Mutating a minibinder against anthocyanidin 3-O-glucosyltransferase

The binder covered a largely aromatic and aliphatic surface, formed by helices, loops and a strand, on an anthocyanidin 3-O-glucosyltransferase from lamiids (the sequence may represent one domain). The 93-residue minibinder met this surface mainly with its third and fourth helices. All structures and changes in binding were computed, and none was measured in the laboratory.

Target sequence: MVSHLHIGVLAFPFGTHAAPLLALVRRLSASAPNTRFSFFNSSVSNSSLSNERVSDSYGDIRAYDVWDGTPEGFSGSHFEAVGLFLNASPDNFEKAIGEAEEETGMKICCLVTDAFLWFGGDLAAKRGIPWVPFWTAASCSLSVHVYTDEILNAVGSTG

Starting binder sequence: KKKKEKKKERAKKRLEVAKELIEELRKAAETGKSKSEVLPKAIPAIQKFFDALDDEEYESMSQLADGIIKLLSKMKNPEDIIDLAIEFIEFLI

Here is the predicted structure of the unmutated complex.
């Protein structure tokens, strides 16, 4: 049987960053039915996104909860929470990526990350795979068009 | 009362600095500048905004700022460089 391609998607779980990235993933999944997308995000942000009645009927997309680096009972500032997350997240994402690869039996072949995850290129290079950073500041329709084309070319070239 | 007023005054000044820097970056984008013209504006804008943060905010965000500056330096499209720089400044507001 032909195996699925496996794309790893790393979210920045603060502000309004995760929703546009998940929307991109849904569009990619609709265009690439033989591709598994593993969406790595904080449990709080994942819960917020799932309350929008997101359906699995739009393809093979699986969300994973990644610890955001804040201890239980954390009461610090927003910027303090972001700092803790960024310190913890390279290791936490790498661990979660390994878990997703074990569960699926498929190595991740491309990392799509929020651009605020500046270390995403290093994670991808360590695995010998392409890195596609994503940002939302440009016009939403123009930015999504550009990223969709770039990612689909990578996915479509293999199959 | 004094500490609360100073914190509120710093937040207002931070917003004013951010608005000025974003306007400067948008003007650079509108004039069709090349990467060699845009990058020397984008990086100092981020650094200048950090001068408006208090010490605790600076400590928390300095790693992200360094990472964003590194990414901006690797980007090729000048419009993308401006958009990411603006997105980062807007996040800090």
């Amino acid at each position: 049987m032909v195996s699925h391609l496996h794309i790893g998607v790393l979210a920045f779980p603060f502000g309004t960053h995760a929703a546009p990235l998940l929307a991109l993933v849904r569009r990619l999944s609709a265009s690439a039915p033989n591709t598994r997308f593993s969406f790595f995000n904080s449990s709080v942000s994942n819960s917020s996104l799932s309350n929008e009645r997101v359906s699995d009927s739009y393809g093979d997309i699986r969300a994973y909860d990644v610890w955001d680096g804040t201890p239980e009972g954390f009461s610090g500032s927003h910027f303090e929470a972001v700092g803790l997350f960024l310190n913890a997240s390279p290791d936490n994402f790498e661990k979660a990526i390994g878990e997703a690869e074990e569960e699926t039996g498929m190595k991740i072949c491309c990392l799509v990350t929020d651009a605020f995850l500046w270390f995403g290129g290093d994670l991808a290079a360590k695995r010998g795979i392409p890195w596609v950073p994503f940002w939302t500041a440009a016009s939403c329709s123009l930015s999504v068009h550009v990223y969709t084309d770039e990612i689909l070319n990578a996915v479509g070239s293999t199959g | 009362k004094k500490k609360k007023e100073k914190k509120k005054e710093r937040a207002k000044k931070r917003l004013e600095v951010a608005k000025e820097l974003i306007e400067e970056l948008r003007k650079a984008a509108e004039t069709g500048k090349s990467k060699s013209e845009v990058l020397p504006k984008a990086i100092p804008a981020i650094q200048k905004f950090f001068d408006a943060l208090d010490d605790e905010e600076y400590e928390s965000m300095s790693q992200l700022a360094d990472g964003i500056i590194k990414l901006l330096s690797k980007m090729k499209n000048p419009e993308d460089i401006i958009d990411l720089a603006i997105e980062f400044i807007e996040f800090l507001i």

Each round placed mutations in the incumbent, the best binder up to that point, and compared the variant with it.

Round 1. L53F changed a binder loop leucine with no stable target contact, and L64F a third-helix leucine that touched target Leu86 and Phe116. With both installed, the design was predicted to be a superior binder and became the incumbent. Phe53 reached target Phe79, as did binder Arg14, while Phe64 added target Phe12, Val82 and Trp118 to its neighbors. The larger rings probably filled the hydrophobic surface more completely, although their contributions were not separated.

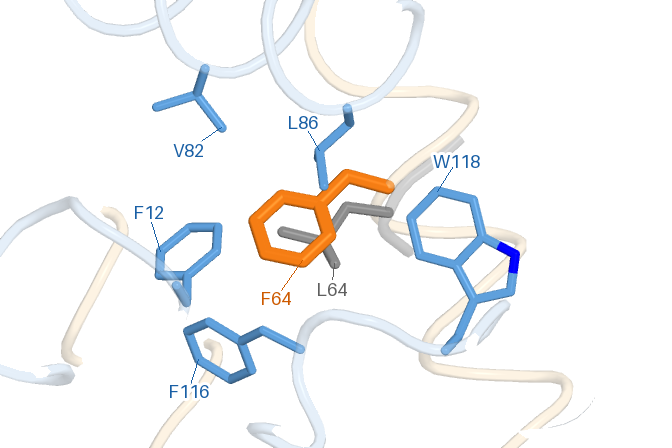
L64F beside target Phe12, Val82, Leu86, Phe116 and Trp118, with the old side chain in gray, the new one in orange and target residues in blue. The close-ups each come from a single predicted structure, whose polar contacts are dashed; some don't hold up in repeat predictions, and the text doesn't count them.

Round 2. F53L reverted the loop residue lying against target Phe79, and L84H replaced a fourth-helix leucine touching target Ala115 and Phe116. Relative to the incumbent, predicted affinity was sharply lowered, and the pair was discarded. Leu53 still reached Phe79, but His84 exchanged its former partners for target Trp135. A polar ring may have been poorly suited to the nonpolar patch that leucine had covered.

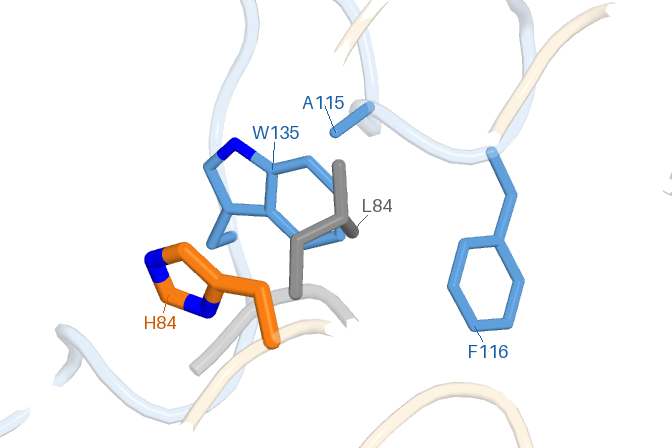
L84H with target Ala115, Phe116 and Trp135.

Round 3. D80F and F88V altered fourth-helix residues that contacted target Trp135 and Phe116, respectively. Their modelled effect on binding was detrimental, so neither was kept. Both new side chains retained those partners, but binder Phe64 lost target Phe12 and Val82. The smaller valine may have loosened the surrounding packing, though a contribution from Phe80 could not be excluded.

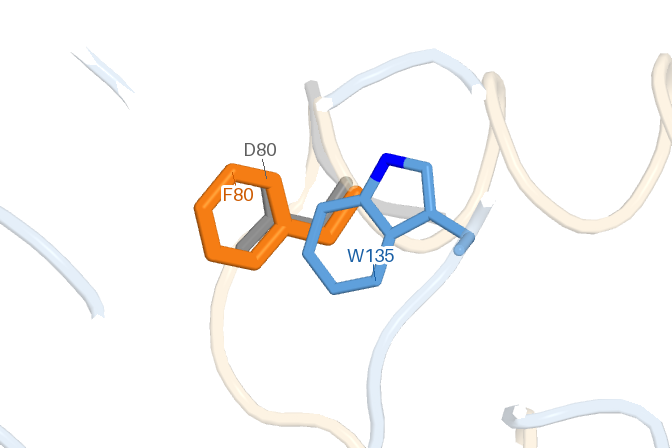
D80F with target Trp135.

Round 4. F53L, at the contact with target Phe79, was paired with F88Y, which added a hydroxyl to a ring resting on target Phe116. Binding was expected to decrease greatly, and the incumbent stood. Tyr88 only grazed Phe116, and binder residues 14, 53 and 57 left Phe79, which binder Tyr58 now touched. The hydroxyl may have been hard to accommodate among nonpolar groups.

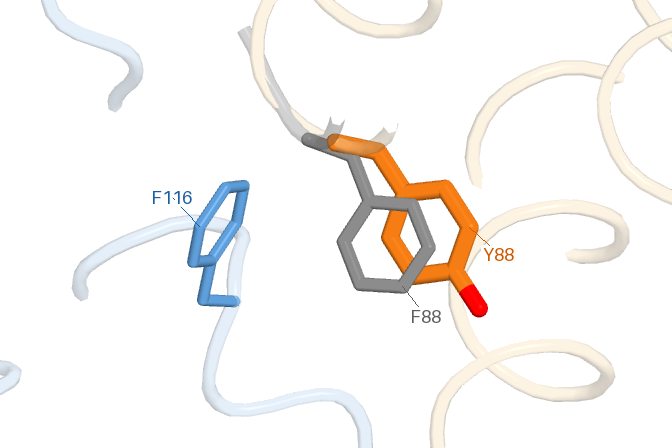
F88Y with target Phe116.

Round 5. F53L was combined with E87Q in the fourth helix. Binder Glu87 had touched target His17, Phe116 and Trp135 and hydrogen-bonded to the side chain and backbone of Thr136. The variant was expected to fall short of the incumbent and was dropped. Gln87 kept only Trp135 and the backbone bond, while binder residues 14 and 53 left target Phe79. Remaining polar while losing Phe116 may have been a poor trade.

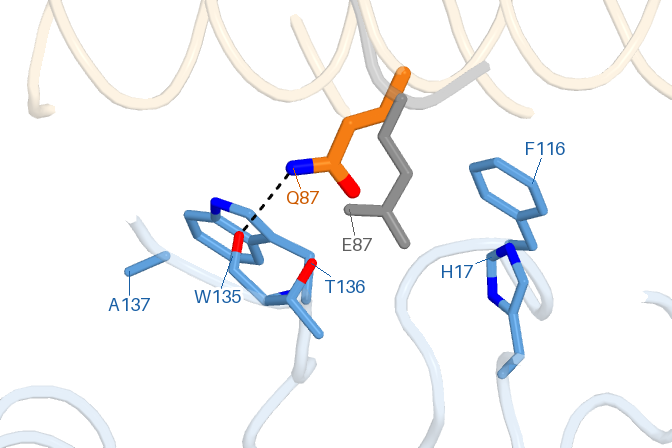
E87Q with target His17, Phe116, Trp135, Thr136 and Ala137.

Round 6. L71K changed a third-helix leucine lying against target Ala115 and Trp131, and F88Y again altered the ring on target Phe116. In the computational screen, the pair was predicted to weaken binding severely and was rejected. No reliable bound arrangement emerged, so new contacts could not be assigned. A charge and a hydroxyl at two hydrophobic contacts plausibly carried a cost for shedding water.

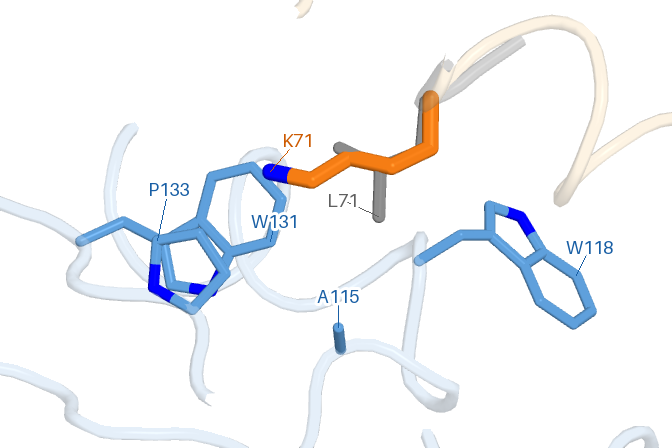
L71K laid onto the earlier design's pose, with target Ala115, Trp118, Trp131 and Pro133.

Round 7. G67F enlarged a third-helix glycine that scarcely reached target Trp118, and E87M replaced the glutamate bonded to target Thr136. The result was predicted to be a far inferior binder and was not retained. Met87 kept the glutamate's neighbors without its hydrogen bonds. Phe67 met target Leu117 and Trp118, but binder Gln63 and Phe64 lost Trp118, and Leu71 lost target Trp131. The added ring may have crowded out existing contacts.

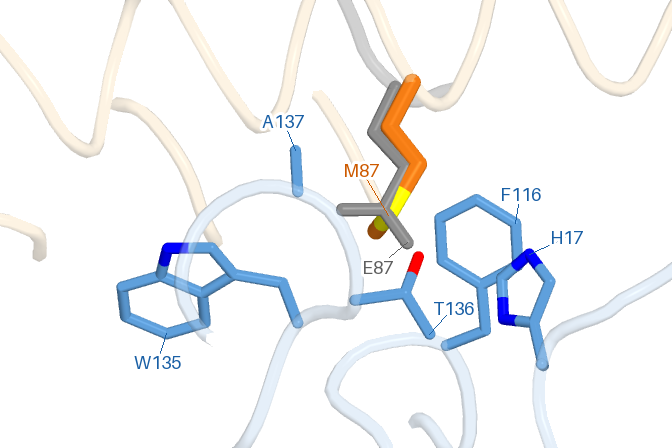
E87M with target His17, Phe116, Trp135, Thr136 and Ala137.

Round 8. R14I changed a first-helix arginine touching target Phe79, and F91E a fourth-helix ring set among target Phe12, Phe14, His78, Val82 and Phe116. Computed affinity was greatly lowered, leaving the incumbent in place. Ile14 made no lasting contact. Glu91 hydrogen-bonded to His78, but both it and binder Phe64 lost Val82. The new bonds probably could not repay the cost of placing a carboxylate among aromatic rings.

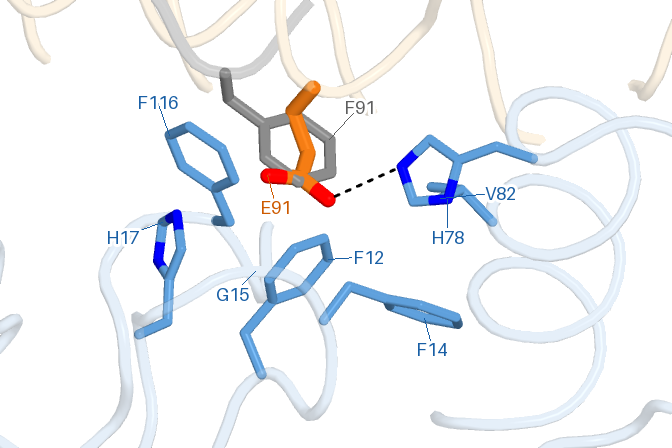
F91E with target Phe12, Phe14, His78, Val82 and Phe116.

Round 9. K1S changed the binder's first residue, which had no regular target contact, and E87L replaced the glutamate touching target His17, Phe116, Trp135 and Thr136. The predicted effect on binding was favorable, and this variant became the incumbent. Ser1 also lacked a partner, while Leu87 lay against Phe116 and Trp135 with no hydrogen bonds to the target. Leucine was the likelier contributor, perhaps because it covered these rings without burying a charge.

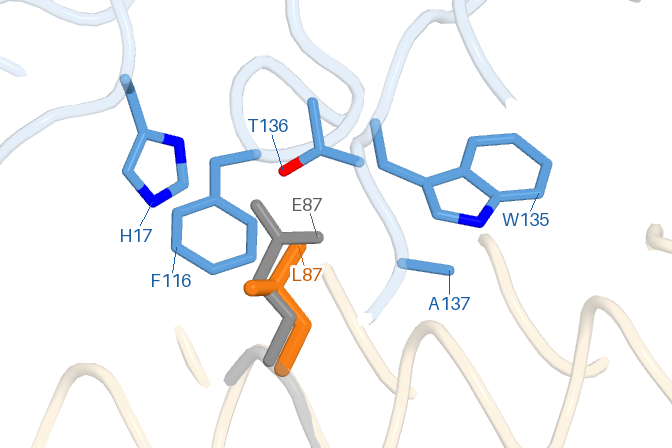
E87L with target His17, Phe116, Trp135, Thr136 and Ala137.

Round 10. F53L, at target Phe79, was joined by M61L, which changed a third-helix methionine touching target Phe79 and Val82. Binding was expected to stay about level, and the incumbent was kept. Leu61 preserved both contacts, while binder Leu53 and Ser60 no longer reached Phe79. Leucine apparently substituted adequately for methionine, and Phe53 seemed dispensable here, suggesting that the partner mutations mattered more in rounds 2, 4 and 5.

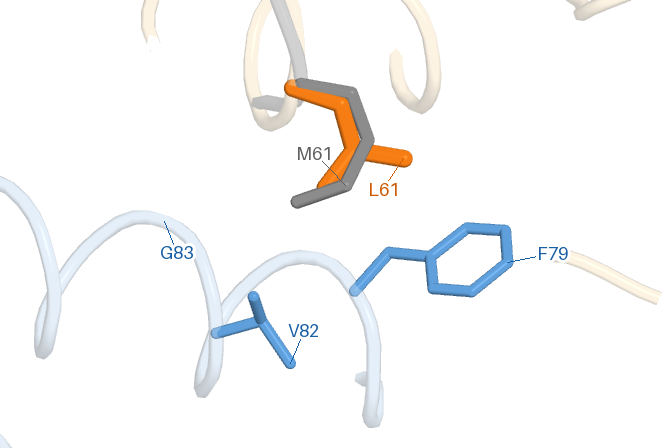
M61L with target Phe79, Val82 and Gly83.

Round 11. D51N, in the binder's second helix, and I93T, at its C-terminus, changed residues without persistent target contacts. The variant was expected roughly to equal the incumbent and was not adopted. Neither new residue engaged the target, which probably explained the tolerance for changes in charge and polarity.

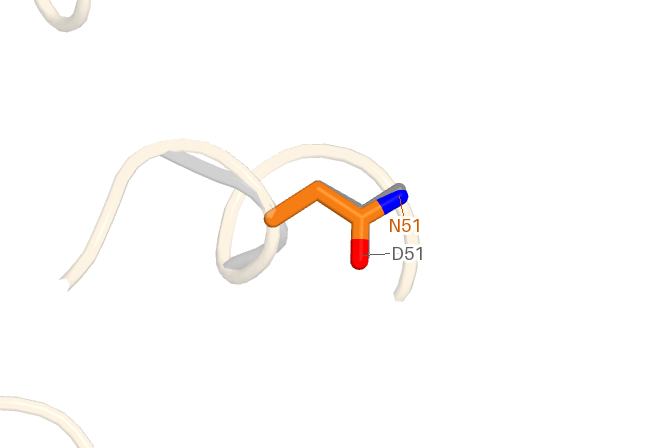
D51N, with no target residue close enough to be drawn.

Round 12. F64Y added a hydroxyl to the ring contacting target Phe12, Val82, Leu86, Phe116 and Trp118, and L87I moved the branch point of the side chain on target Phe116 and Trp135. The pair was predicted to weaken binding drastically and was discarded. The complex could not be modelled with confidence. The hydroxyl may have lacked room or a partner, or isoleucine may have fitted the helix and its neighbors less well.

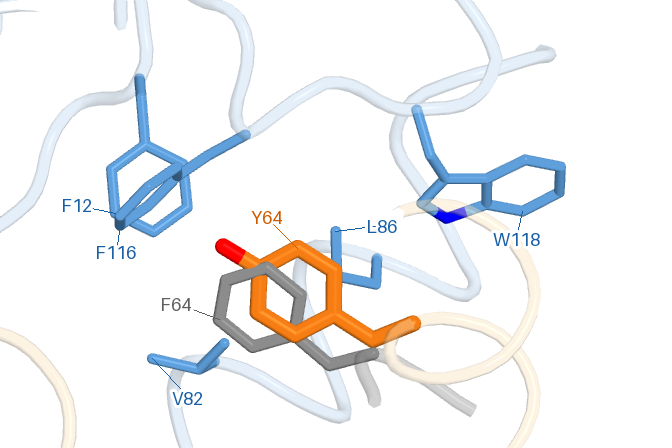
F64Y with target Phe12, Val82, Leu86, Phe116 and Trp118.

Round 13. M75F changed a binder loop methionine touching target Trp135, and L84Q the leucine on target Ala115 and Phe116. With these installed, the design was predicted to be a much poorer binder and was set aside. Phe75 kept Trp135, but Gln84 abandoned its partners for that same tryptophan, and binder Leu71 also lost Ala115. The resemblance to His84 in round 2 suggested that this site disfavored polar side chains.

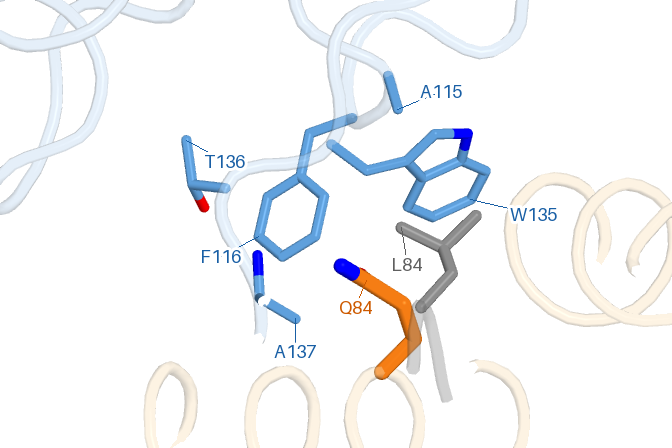
L84Q with target Ala115, Phe116 and Trp135.

Round 14. E57R reversed the charge of a third-helix residue against target Phe79, and F91M replaced the ring touching target Phe12, Phe14, Val82 and Phe116. Modelled affinity was steeply lowered, and the incumbent remained. Arg57 only brushed Phe79, which binder Arg14 and Ser60 also left. Met91 gained a backbone hydrogen bond to target His78 but lost Phe14 and Val82. A flexible chain probably filled this site less fully than a ring.

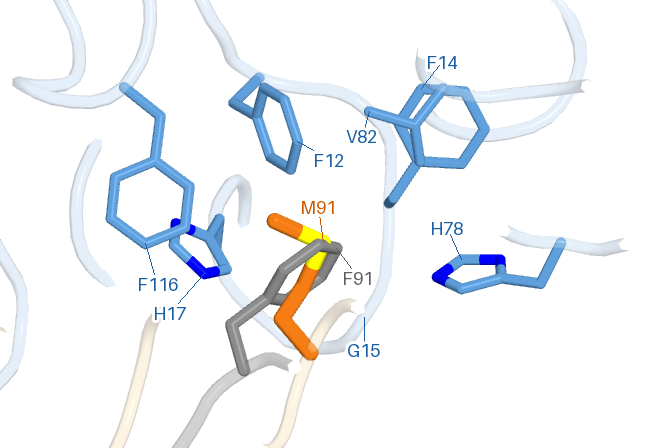
F91M with target Phe12, Phe14, His78, Val82 and Phe116.

Round 15. F64E put an acid in place of the ring between target Phe12, Val82, Leu86, Phe116 and Trp118, while L87F enlarged the residue on target Phe116 and Trp135. The computed effect was strongly detrimental, and both were rejected. No dependable binding mode was found. Burying a charge at position 64 was a likely cause, so the result said little about Phe87 alone.

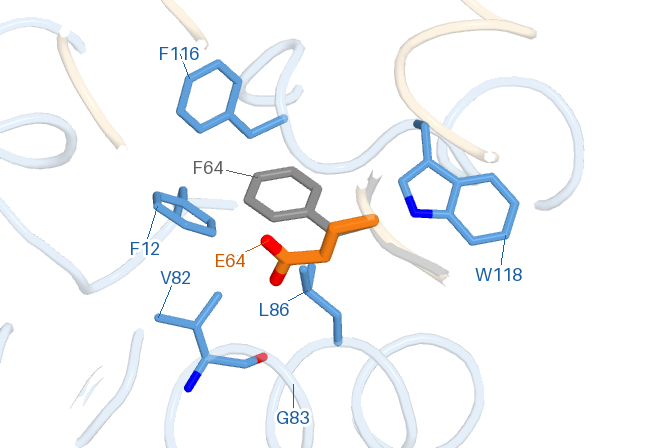
F64E laid onto the earlier design's pose, with target Phe12, Val82, Leu86, Phe116 and Trp118.

Round 16. E57D shortened the acid beside target Phe79, and F64L restored leucine in place of the ring reaching target Phe12, Val82, Leu86, Phe116 and Trp118. Binding was expected to decrease, so the incumbent was retained. Asp57 still touched Phe79, but Leu64 missed Phe12 and Val82, and binder Leu84 lost Phe116. Together with round 1, this suggested that the reach of phenylalanine mattered at position 64.

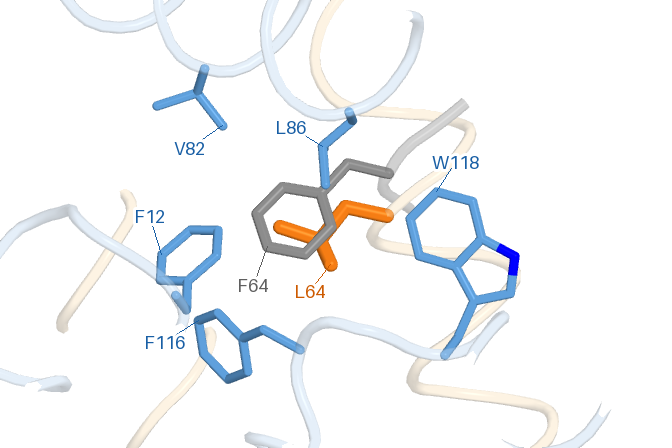
F64L with target Phe12, Val82, Leu86, Phe116 and Trp118.

Round 17. K74V replaced a third-helix lysine in marginal contact with target Asp122, and F91M again removed the ring among target Phe12, Phe14, Val82 and Phe116. The variant was expected to fall far short of the incumbent and was not kept. Its placement on the target was too uncertain for contacts to be read. Loss of the ring, shared with round 14, was the more plausible cause, although valine might also have destabilized the helix.

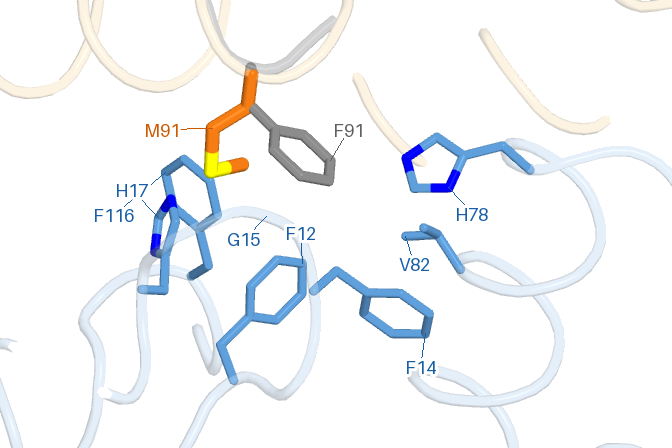
F91M laid onto the earlier design's pose, with target Phe12, Phe14, His78, Val82 and Phe116.

The best design overall came from round 9 and carried K1S, L53F, L64F and E87L. It was predicted to bind far better than the starting design, with a confidently modelled interface.

Final binder sequence: SKKKEKKKERAKKRLEVAKELIEELRKAAETGKSKSEVLPKAIPAIQKFFDAFDDEEYESMSQFADGIIKLLSKMKNPEDIIDLAILFIEFLI

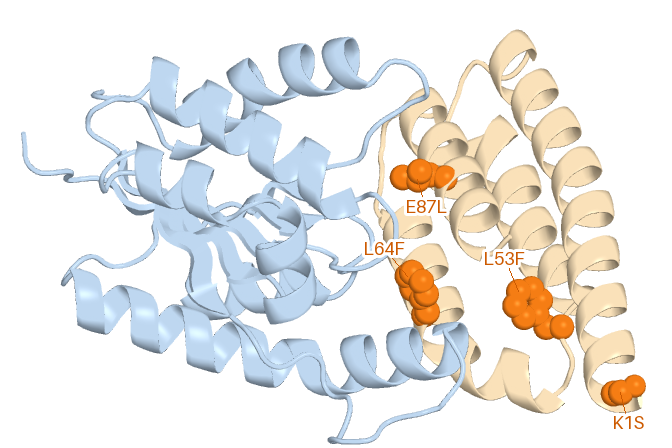
The whole final complex, with the target in pale blue, the binder in pale orange and side chains that differ from the start as orange spheres.

The predictions favored close hydrophobic packing around target Phe116, although paired mutations left every single-position preference an inference. Phenylalanine was preferred at binder positions 64 and 91, where it also reached target Phe12 and Val82, and at position 88. Leucine suited position 84 against target Ala115, position 71 against Ala115 and Trp131, and position 87 against Trp135, where hydrogen bonds to target Thr136 appeared unnecessary. The edge around target Phe79 seemed more permissive, accepting leucine at binder positions 53 and 61 together.

The predictions argued against charged or polar side chains at binder positions 64, 71, 84, 88 and 91, even a tyrosine hydroxyl at 64 or 88. They also disfavored smaller or more flexible replacements for the three central phenylalanines and, more tentatively, a bulky residue at position 67.